A site made of β-strands and neighboring loops poses a mixed chemical problem: a binder must cover aromatic and aliphatic surface while leaving charged side chains and backbone groups either paired or open to water. Here the site belonged to a bacterial DUF7352 domain-containing protein, and the binder was a nanobody. Nothing was measured experimentally; all structures and binding effects were computational predictions.

Target sequence: MKKTIWKYAVLIQDTQKIEMPKGAKLLTVQVQRGIAFIWAMVNPMNTEVERIIKMVGTGHDLSEQIMGDYIGTFQINNEWGGLVFHVFDGGEK

Starting nanobody: DVQLVESGGGLVQPGGSLRLSCAASESDFYIYTMAWYRQGPGEQRELVAVINSAGNASYADSVKGRFTISRDNAKNMVYLLMSNLRPEDTAVYYCNRGRNGPWGQGTQVTVSS

Predicted complex (target, then binder):
Amino acid sequence: MKKTIWKYAVLIQDTQKIEMPKGAKLLTVQVQRGIAFIWAMVNPMNTEVERIIKMVGTGHDLSEQIMGDYIGTFQINNEWGGLVFHVFDGGEK
Amino acid sequence: DVQLVESGGGLVQPGGSLRLSCAASESDFYIYTMAWYRQGPGEQRELVAVINSAGNASYADSVKGRFTISRDNAKNMVYLLMSNLRPEDTAVYYCNRGRNGPWGQGTQVTVSS
Repeated sequence: MKKTIWKYAVLIQDTQKIEMPKGAKLLTVQVQRGIAFIWAMVNPMNTEVERIIKMVGTGHDLSEQIMGDYIGTFQINNEWGGLVFHVFDGGEK
Repeated sequence: DVQLVESGGGLVQPGGSLRLSCAASESDFYIYTMAWYRQGPGEQRELVAVINSAGNASYADSVKGRFTISRDNAKNMVYLLMSNLRPEDTAVYYCNRGRNGPWGQGTQVTVSS
């Protein structure tokens, strides 16, 4: 079996590119030790491609935006209380 | 393009061990998936092992259980620990961040009694 589950650190920003094996299935997002990660089911022997990851905060205006499939929501606690981000799969480049 | 320099190859008896090293010159090395490839005489280059930025690793079936890929992001190094070596592991070993070159000179591993 060539499929497995890997995790990828993500930055908190509107859009980013993460190299992943082609055809990865994004599963969920969670925080571990203050770092947000996306878990993906991958075939590790597949060619690496850029995957677009999009994030928005709660209450942000999404008019006219195409976000892609929803992956999950995570929370970071800091001096502001809790910051909440919603993560979307922007597809392969 | 990034420069990758392989080292640590040599002549070893069957059943022996070697540790290959790959030094990278790129300052943002830590965000890339890295891989070891090998090419035996008259053969196509084949993927041996891959490790992503989080340290998740995968191996070709032919080396699973015998080889271990690792990385040290502070030193911009990737390693391949090869154990229980066999004559069919004889090849030039290359590290690369992609699968489409450019390729360095590699490091020769020869397993012979």

Residues were numbered sequentially along each chain, not by an antibody scheme. The starting nanobody, the current lead at the outset, had no reliable placement on the target.

## Round 1: Position 52

The CDR2 swap p.Asn52Gln scored below the start. It lengthened the amide side chain by one methylene, but neither design docked convincingly, so contacts could not explain the loss.

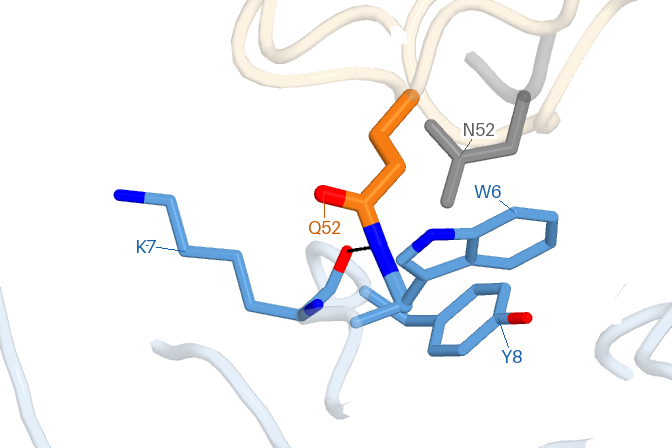
The p.Asn52Gln swap, old side chain gray and new orange, with target Trp6, Lys7 and Tyr8 in blue. Each close-up shows one of several predicted models, with close polar atoms joined by dashes; the text goes by what most predictions agree on, which may be fewer bonds.

## Round 2: Position 52

The swap p.Asn52Thr was also computed to be unfavorable. A branched, hydroxyl-bearing side chain in place of the amide left the binding mode unresolved.

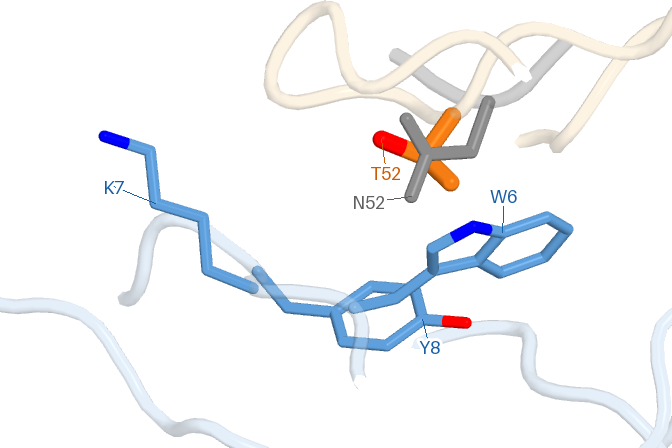
The p.Asn52Thr swap beside target Trp6, Lys7 and Tyr8.

## Round 3: Position 50

With p.Val50Ser, the design again scored below the start. A hydrophobic CDR2 side chain became small and polar, with no dependable pose to interpret.

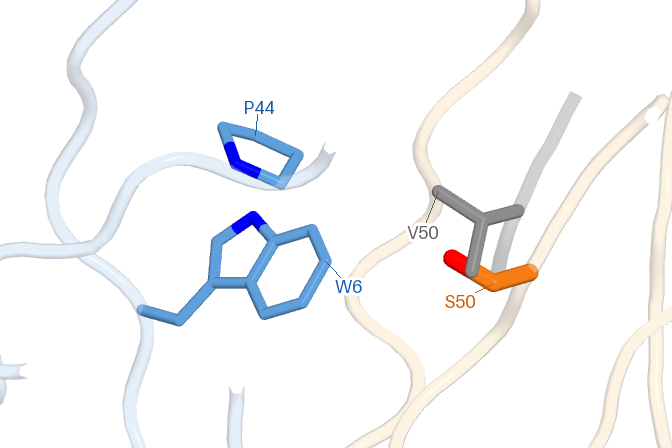
The p.Val50Ser swap near target Trp6 and Pro44.

## Round 4: Position 58

With p.Ser58Ala, the modelled interface improved greatly, and this variant became the current lead. A credible pose emerged, with CDR2 Ala58 resting against target Trp6 and Pro44. Those rings probably suited a methyl group better than a hydroxyl, which is costly to bury without a partner.

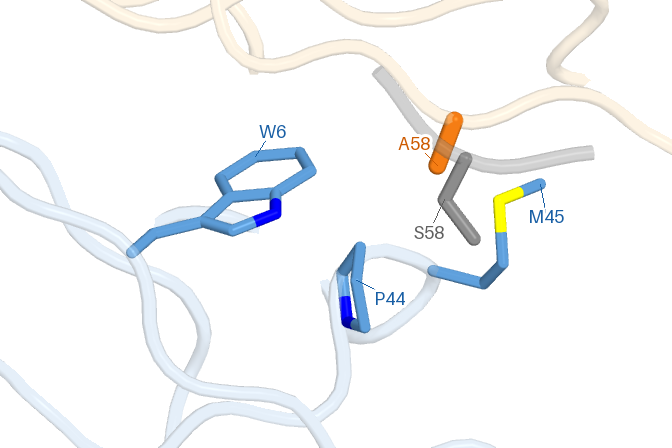
The p.Ser58Ala swap with target Trp6, Pro44 and Met45.

## Round 5: Position 97

In CDR3, p.Arg97Tyr scored below the current lead. Arginine had formed a salt bridge with target Glu19, whereas neutral tyrosine only grazed it, suggesting that the charge pairing mattered.

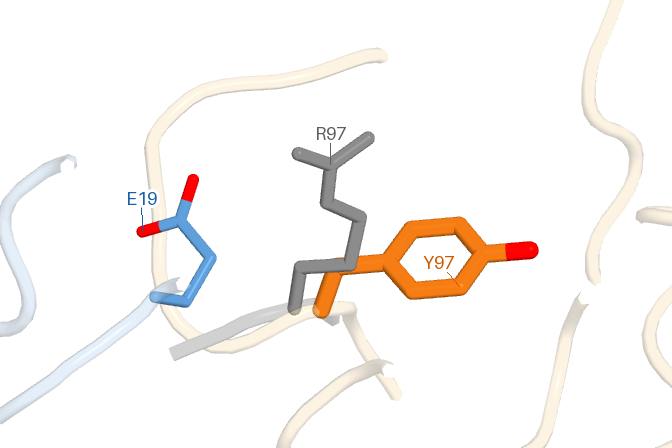
The p.Arg97Tyr swap beside target Glu19.

## Round 6: Position 58

The swap p.Ala58Thr was computed to be strongly unfavorable. Alanine had fitted against target Trp6 and Pro44; with threonine, the nanobody could no longer be placed reliably. Branching and a restored hydroxyl plausibly both hurt.

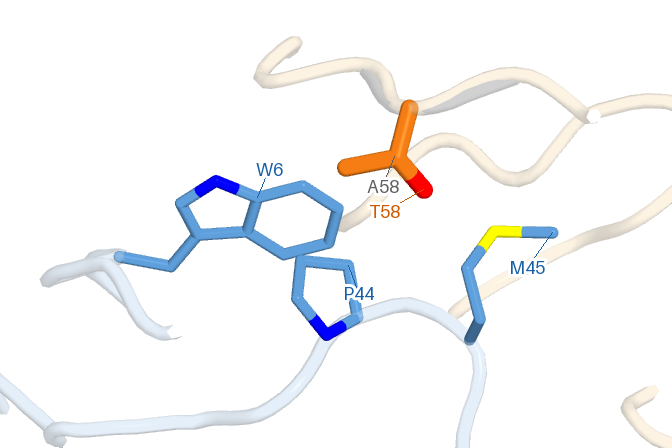
The p.Ala58Thr variant overlaid on the earlier pose, with target Trp6, Pro44 and Met45.

## Round 7: Position 32

The CDR1 swap p.Tyr32His scored above the current lead and was carried forward. Tyrosine had scarcely reached target Glu19, but histidine lay against it and formed a hydrogen bond.

Binder Thr33 gained hydrogen bonds to Glu19 while losing its packing against target Glu48, and binder Val50 met target Trp6. The smaller imidazole ring may have let CDR1 settle closer to Glu19.

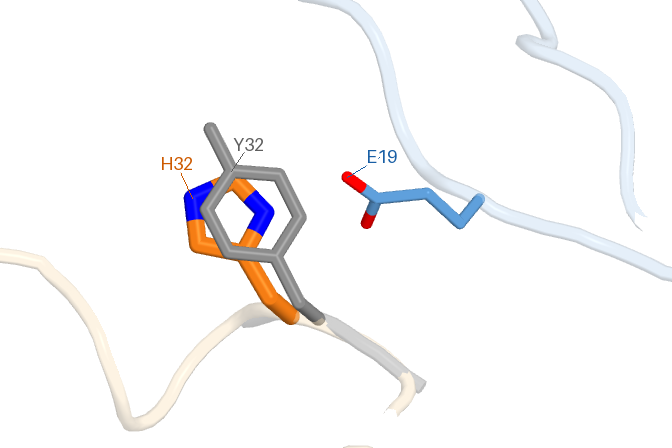
The p.Tyr32His swap beside target Glu19.

## Round 8: Positions 52, 56 and 99

Under p.Asn52Tyr + p.Asn56Glu + p.Arg99Gln, the modelled interface deteriorated sharply and no trustworthy pose remained. Both CDR2 asparagines had contacted target Trp6 and hydrogen-bonded to the target Lys7 backbone, while CDR3 Arg99 had bonded to target Thr47. The damage could not be assigned to one swap.

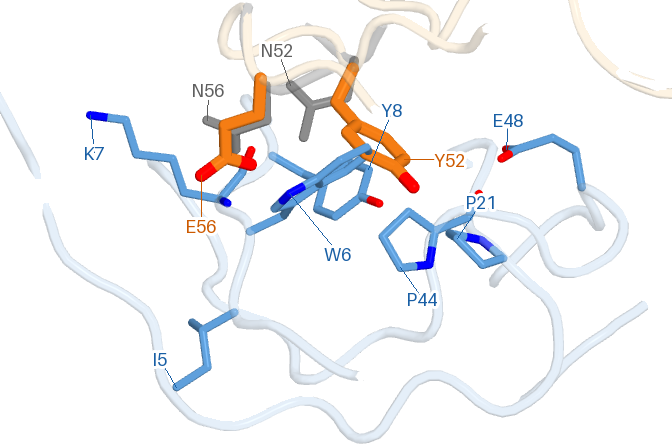
The p.Asn52Tyr + p.Asn56Glu swaps overlaid on the earlier pose, near target Trp6, Lys7 and Tyr8.

## Round 9: Positions 32, 56 and 58

The combination p.His32Tyr + p.Asn56Gln + p.Ala58Ser scored below the current lead. Binder positions 32 and 33 lost their hydrogen bonds to target Glu19, although Gln56 reached the backbone of target Ile5 as well as Lys7, and Ser58 kept alanine's packing partners. Undoing both earlier gains probably outweighed any benefit from the longer amide.

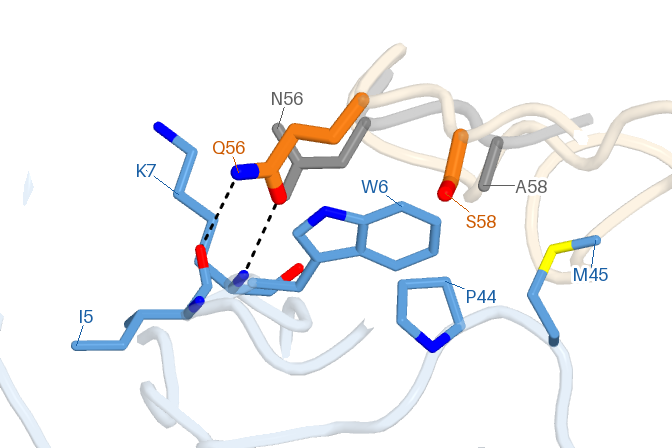
The p.Asn56Gln + p.Ala58Ser swaps with target Ile5, Trp6, Lys7 and Pro44.

## Round 10: Position 98

In CDR3, p.Gly98Lys was computed to be unfavorable. Where glycine had hardly met target Glu48, lysine made a salt bridge to it and bonded to the backbone of target Pro44 and Asn46. However, binder His32 lost packing and Thr33 a hydrogen bond at target Glu19, so the CDR3 gains may have come at CDR1's expense.

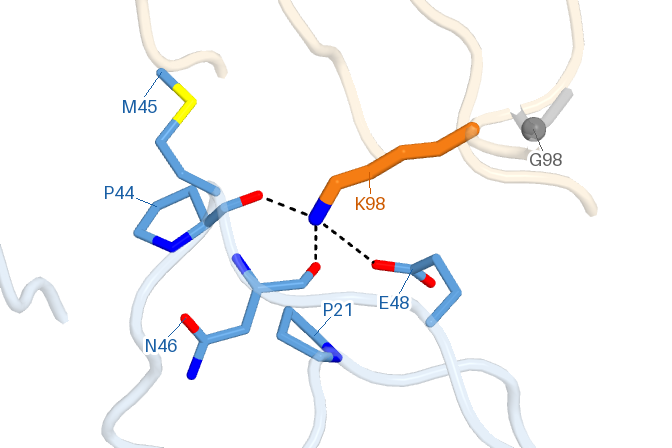
The p.Gly98Lys swap in the new pose, with target Pro44, Asn46 and Glu48.

## Round 11: Position 29

The CDR1 swap p.Phe29Asp scored about level with the current lead and was not kept. Phenylalanine had no persistent contact, and aspartate only brushed target Leu11. Binder Arg99 gained a salt bridge to target Glu50 as binder Arg97 lost its own to target Glu19, perhaps an even trade.

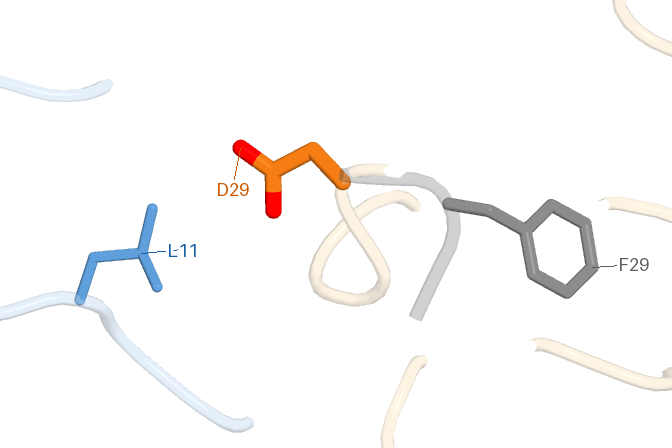
The p.Phe29Asp swap near target Leu11.

## Round 12: Positions 30, 31 and 56

With p.Tyr30Phe + p.Ile31Gly + p.Asn56Gln, the modelled interface deteriorated. Both CDR1 positions lost touch with target Leu11, and binder Thr33 lost its hydrogen bonds to target Glu19. Gln56 again reached the target Ile5 backbone, but its own effect could not be separated.

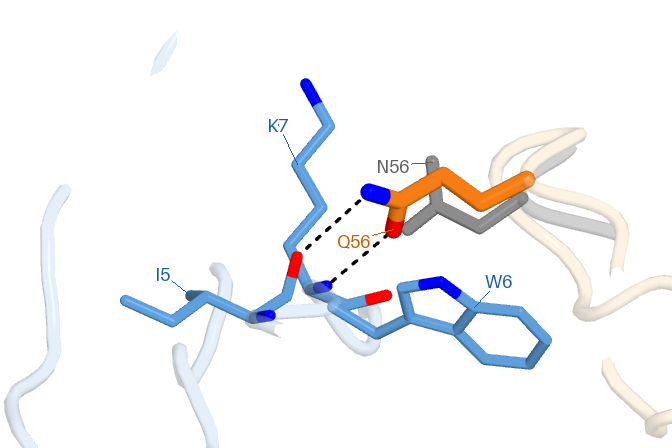
The p.Asn56Gln swap beside target Ile5, Trp6 and Lys7.

## Round 13: Position 58

Alone, the reversion p.Ala58Ser scored below the current lead. Serine still lay against target Trp6 and Pro44 and even added Met45. Since the packing survived, the likely cost was a hydroxyl in nonpolar surroundings.

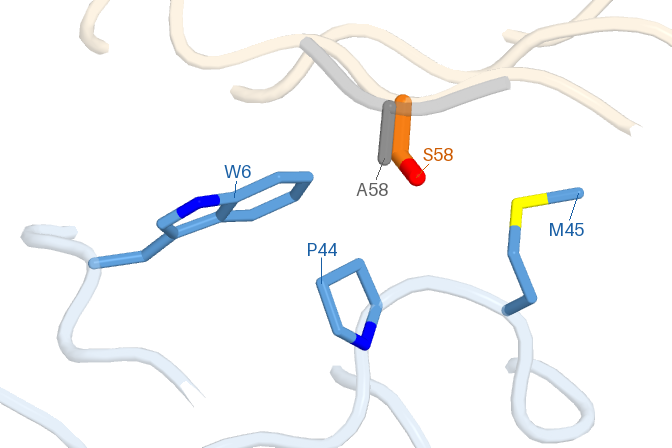
The p.Ala58Ser swap with target Trp6, Pro44 and Met45.

## Round 14: Positions 53, 59 and 98

Together, p.Ser53Ala + p.Tyr59Lys + p.Gly98Arg were computed to be roughly neutral, and the current lead stood. Ala53 gave up serine's hydrogen bond to the target Ala9 backbone, while position 59 stayed peripheral. Arg98 bonded to the target Met45 backbone and leaned on Glu48, possibly offsetting that loss and reduced CDR1 contact with target Leu11 and Glu19.

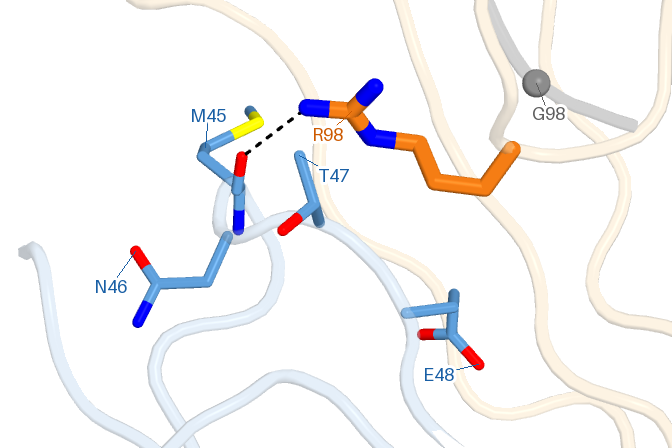
The p.Gly98Arg swap in the new pose, with target Met45 and Glu48.

## Round 15: Positions 52, 56 and 58

The CDR2 set p.Asn52Val + p.Asn56Gln + p.Ala58Phe scored far below the current lead, and its placement became uncertain. All three replaced residues had touched target Trp6. Valine's side chain could not bond to the target Lys7 backbone, and phenylalanine was probably too large, but neither cause was isolated.

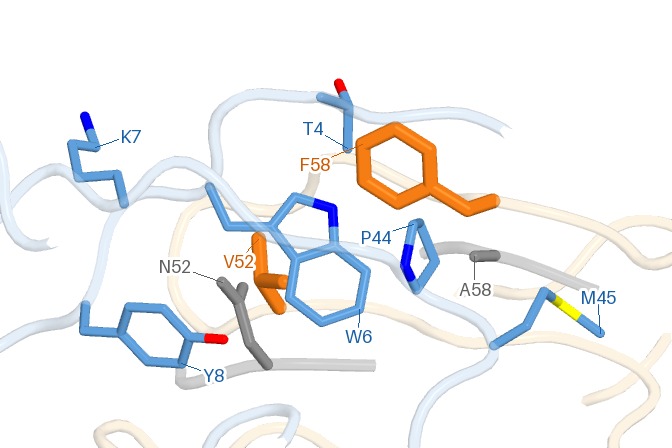
The p.Asn52Val + p.Ala58Phe swaps near target Trp6, Lys7, Tyr8 and Pro44.

## Round 16: Position 54

The CDR2 swap p.Ala54Met was computed to be highly unfavorable. Alanine had rested on target Lys7; methionine also reached Tyr8, Ala9 and Phe37. Its bulk may have displaced other contacts, since binder Ser53 and Thr33 lost hydrogen bonds to the target backbone and binder Ile31 no longer packed against target Leu11.

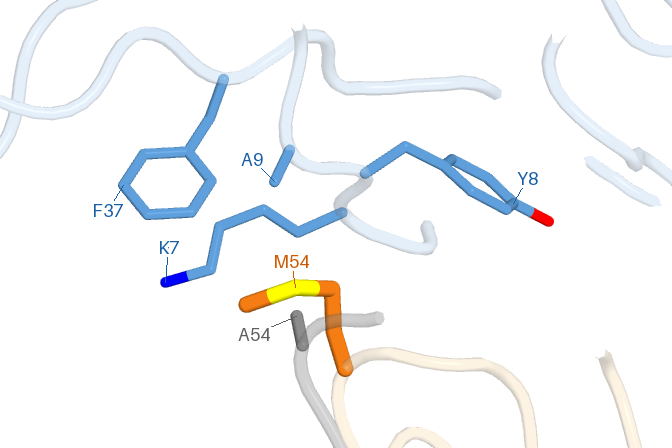
The p.Ala54Met swap with target Lys7, Tyr8, Ala9 and Phe37.

## Round 17: Position 101

After p.Gly101Asn, the modelled interface was essentially no better or worse, and the swap was set aside. Neither residue at this CDR3 position made lasting contact with the target.

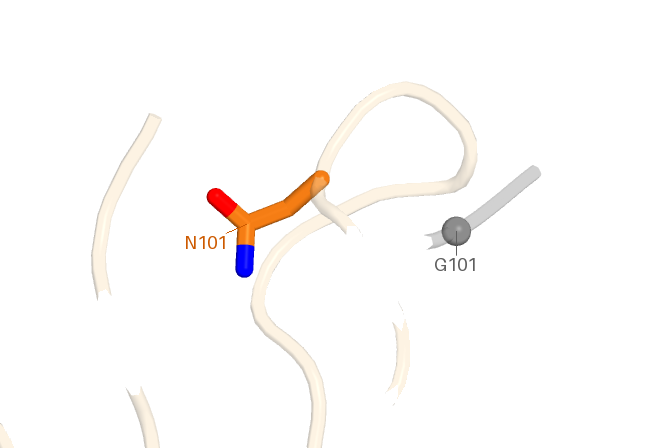
The p.Gly101Asn swap in the new pose, with no target residue near enough to draw.

## Round 18: Positions 53, 57 and 99

With p.Ser53Leu + p.Ala57Trp + p.Arg99His, the design scored far below the current lead and lacked a convincing pose. Ser53 had hydrogen-bonded to the target Ala9 backbone and Arg99 to target Thr47, while Ala57 had skimmed target Trp6. Added CDR2 bulk, loss of the arginine, or both could have been responsible.

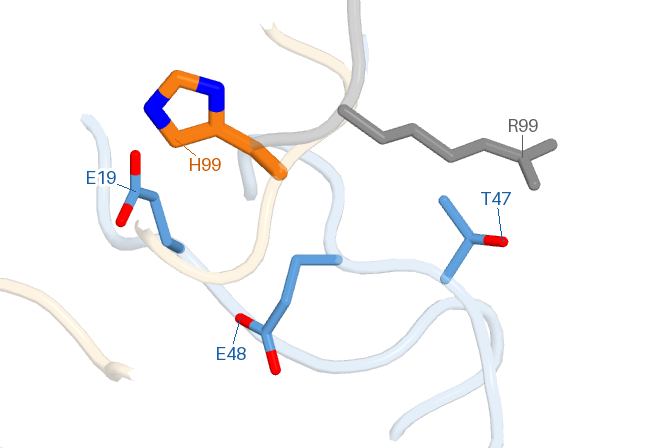
The p.Arg99His swap near target Glu19, Thr47 and Glu48.

## Round 19: Positions 53, 98 and 101

The combination p.Ser53Pro + p.Gly98Lys + p.Gly101Asn was computed to be favorable and became the current lead. The pose shifted: Lys98 bonded to the target Met45 backbone, lay against target Glu48 and paired with it backbone to backbone. Pro53 gave up target Ala9 and only grazed Tyr8, while Asn101 remained without a steady partner.

Binder Thr33 moved its hydrogen bonding from target Glu19 to Glu48, framework Leu47 met target Met1, and binder Ile31 lost its packing against target Leu11. Lys98 alone had been unfavorable and Asn101 neutral, so proline may have enabled a pose that suited the lysine, but it was never tested alone.

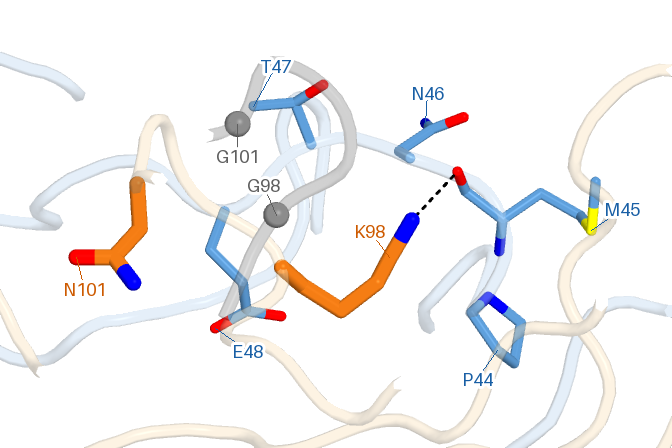
The p.Gly98Lys + p.Gly101Asn swaps in the new pose, with target Pro44 through Glu48.

## What the predictions favored

The best design overall carried p.Tyr32His + p.Ser53Pro + p.Ser58Ala + p.Gly98Lys + p.Gly101Asn. It scored far above the start and had a confidently predicted interface.

Final nanobody: DVQLVESGGGLVQPGGSLRLSCAASESDFYIHTMAWYRQGPGEQRELVAVINPAGNAAYADSVKGRFTISRDNAKNMVYLLMSNLRPEDTAVYYCNRKRNNPWGQGTQVTVSS

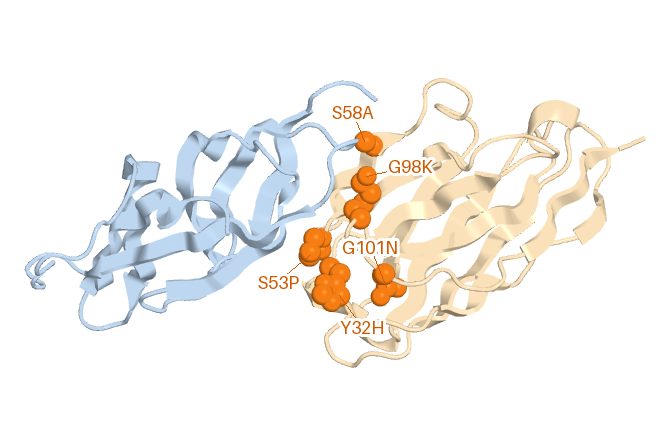
The final complex, target pale blue and binder pale orange, with side chains that differ from the start as orange spheres.

In CDR2, the predictions favored a small nonpolar residue at position 58, with alanine against target Pro44. Binder Asn52 and Asn56 covered target Trp6 and bonded to the Lys7 backbone, suggesting a preference for short amides, although position 56 was never changed alone. Small Ala54 fitted against target Lys7, while binder Leu47 and Val50 supplied hydrophobic contact around target Met1.

The target's acidic residues were best met by hydrogen-bonding and basic side chains: binder His32 and Arg97 at Glu19, Arg99 between Glu19 and Glu50, and Thr33 and Lys98 at Glu48. That lysine was favored only in the company of Pro53 and Asn101.

The models argued against a hydroxyl or extra bulk at binder position 58, methionine at 54, and tyrosine at 32 or 97. They also cautioned against adding contacts for their own sake, since several side chains that touched more of the target lowered predicted binding.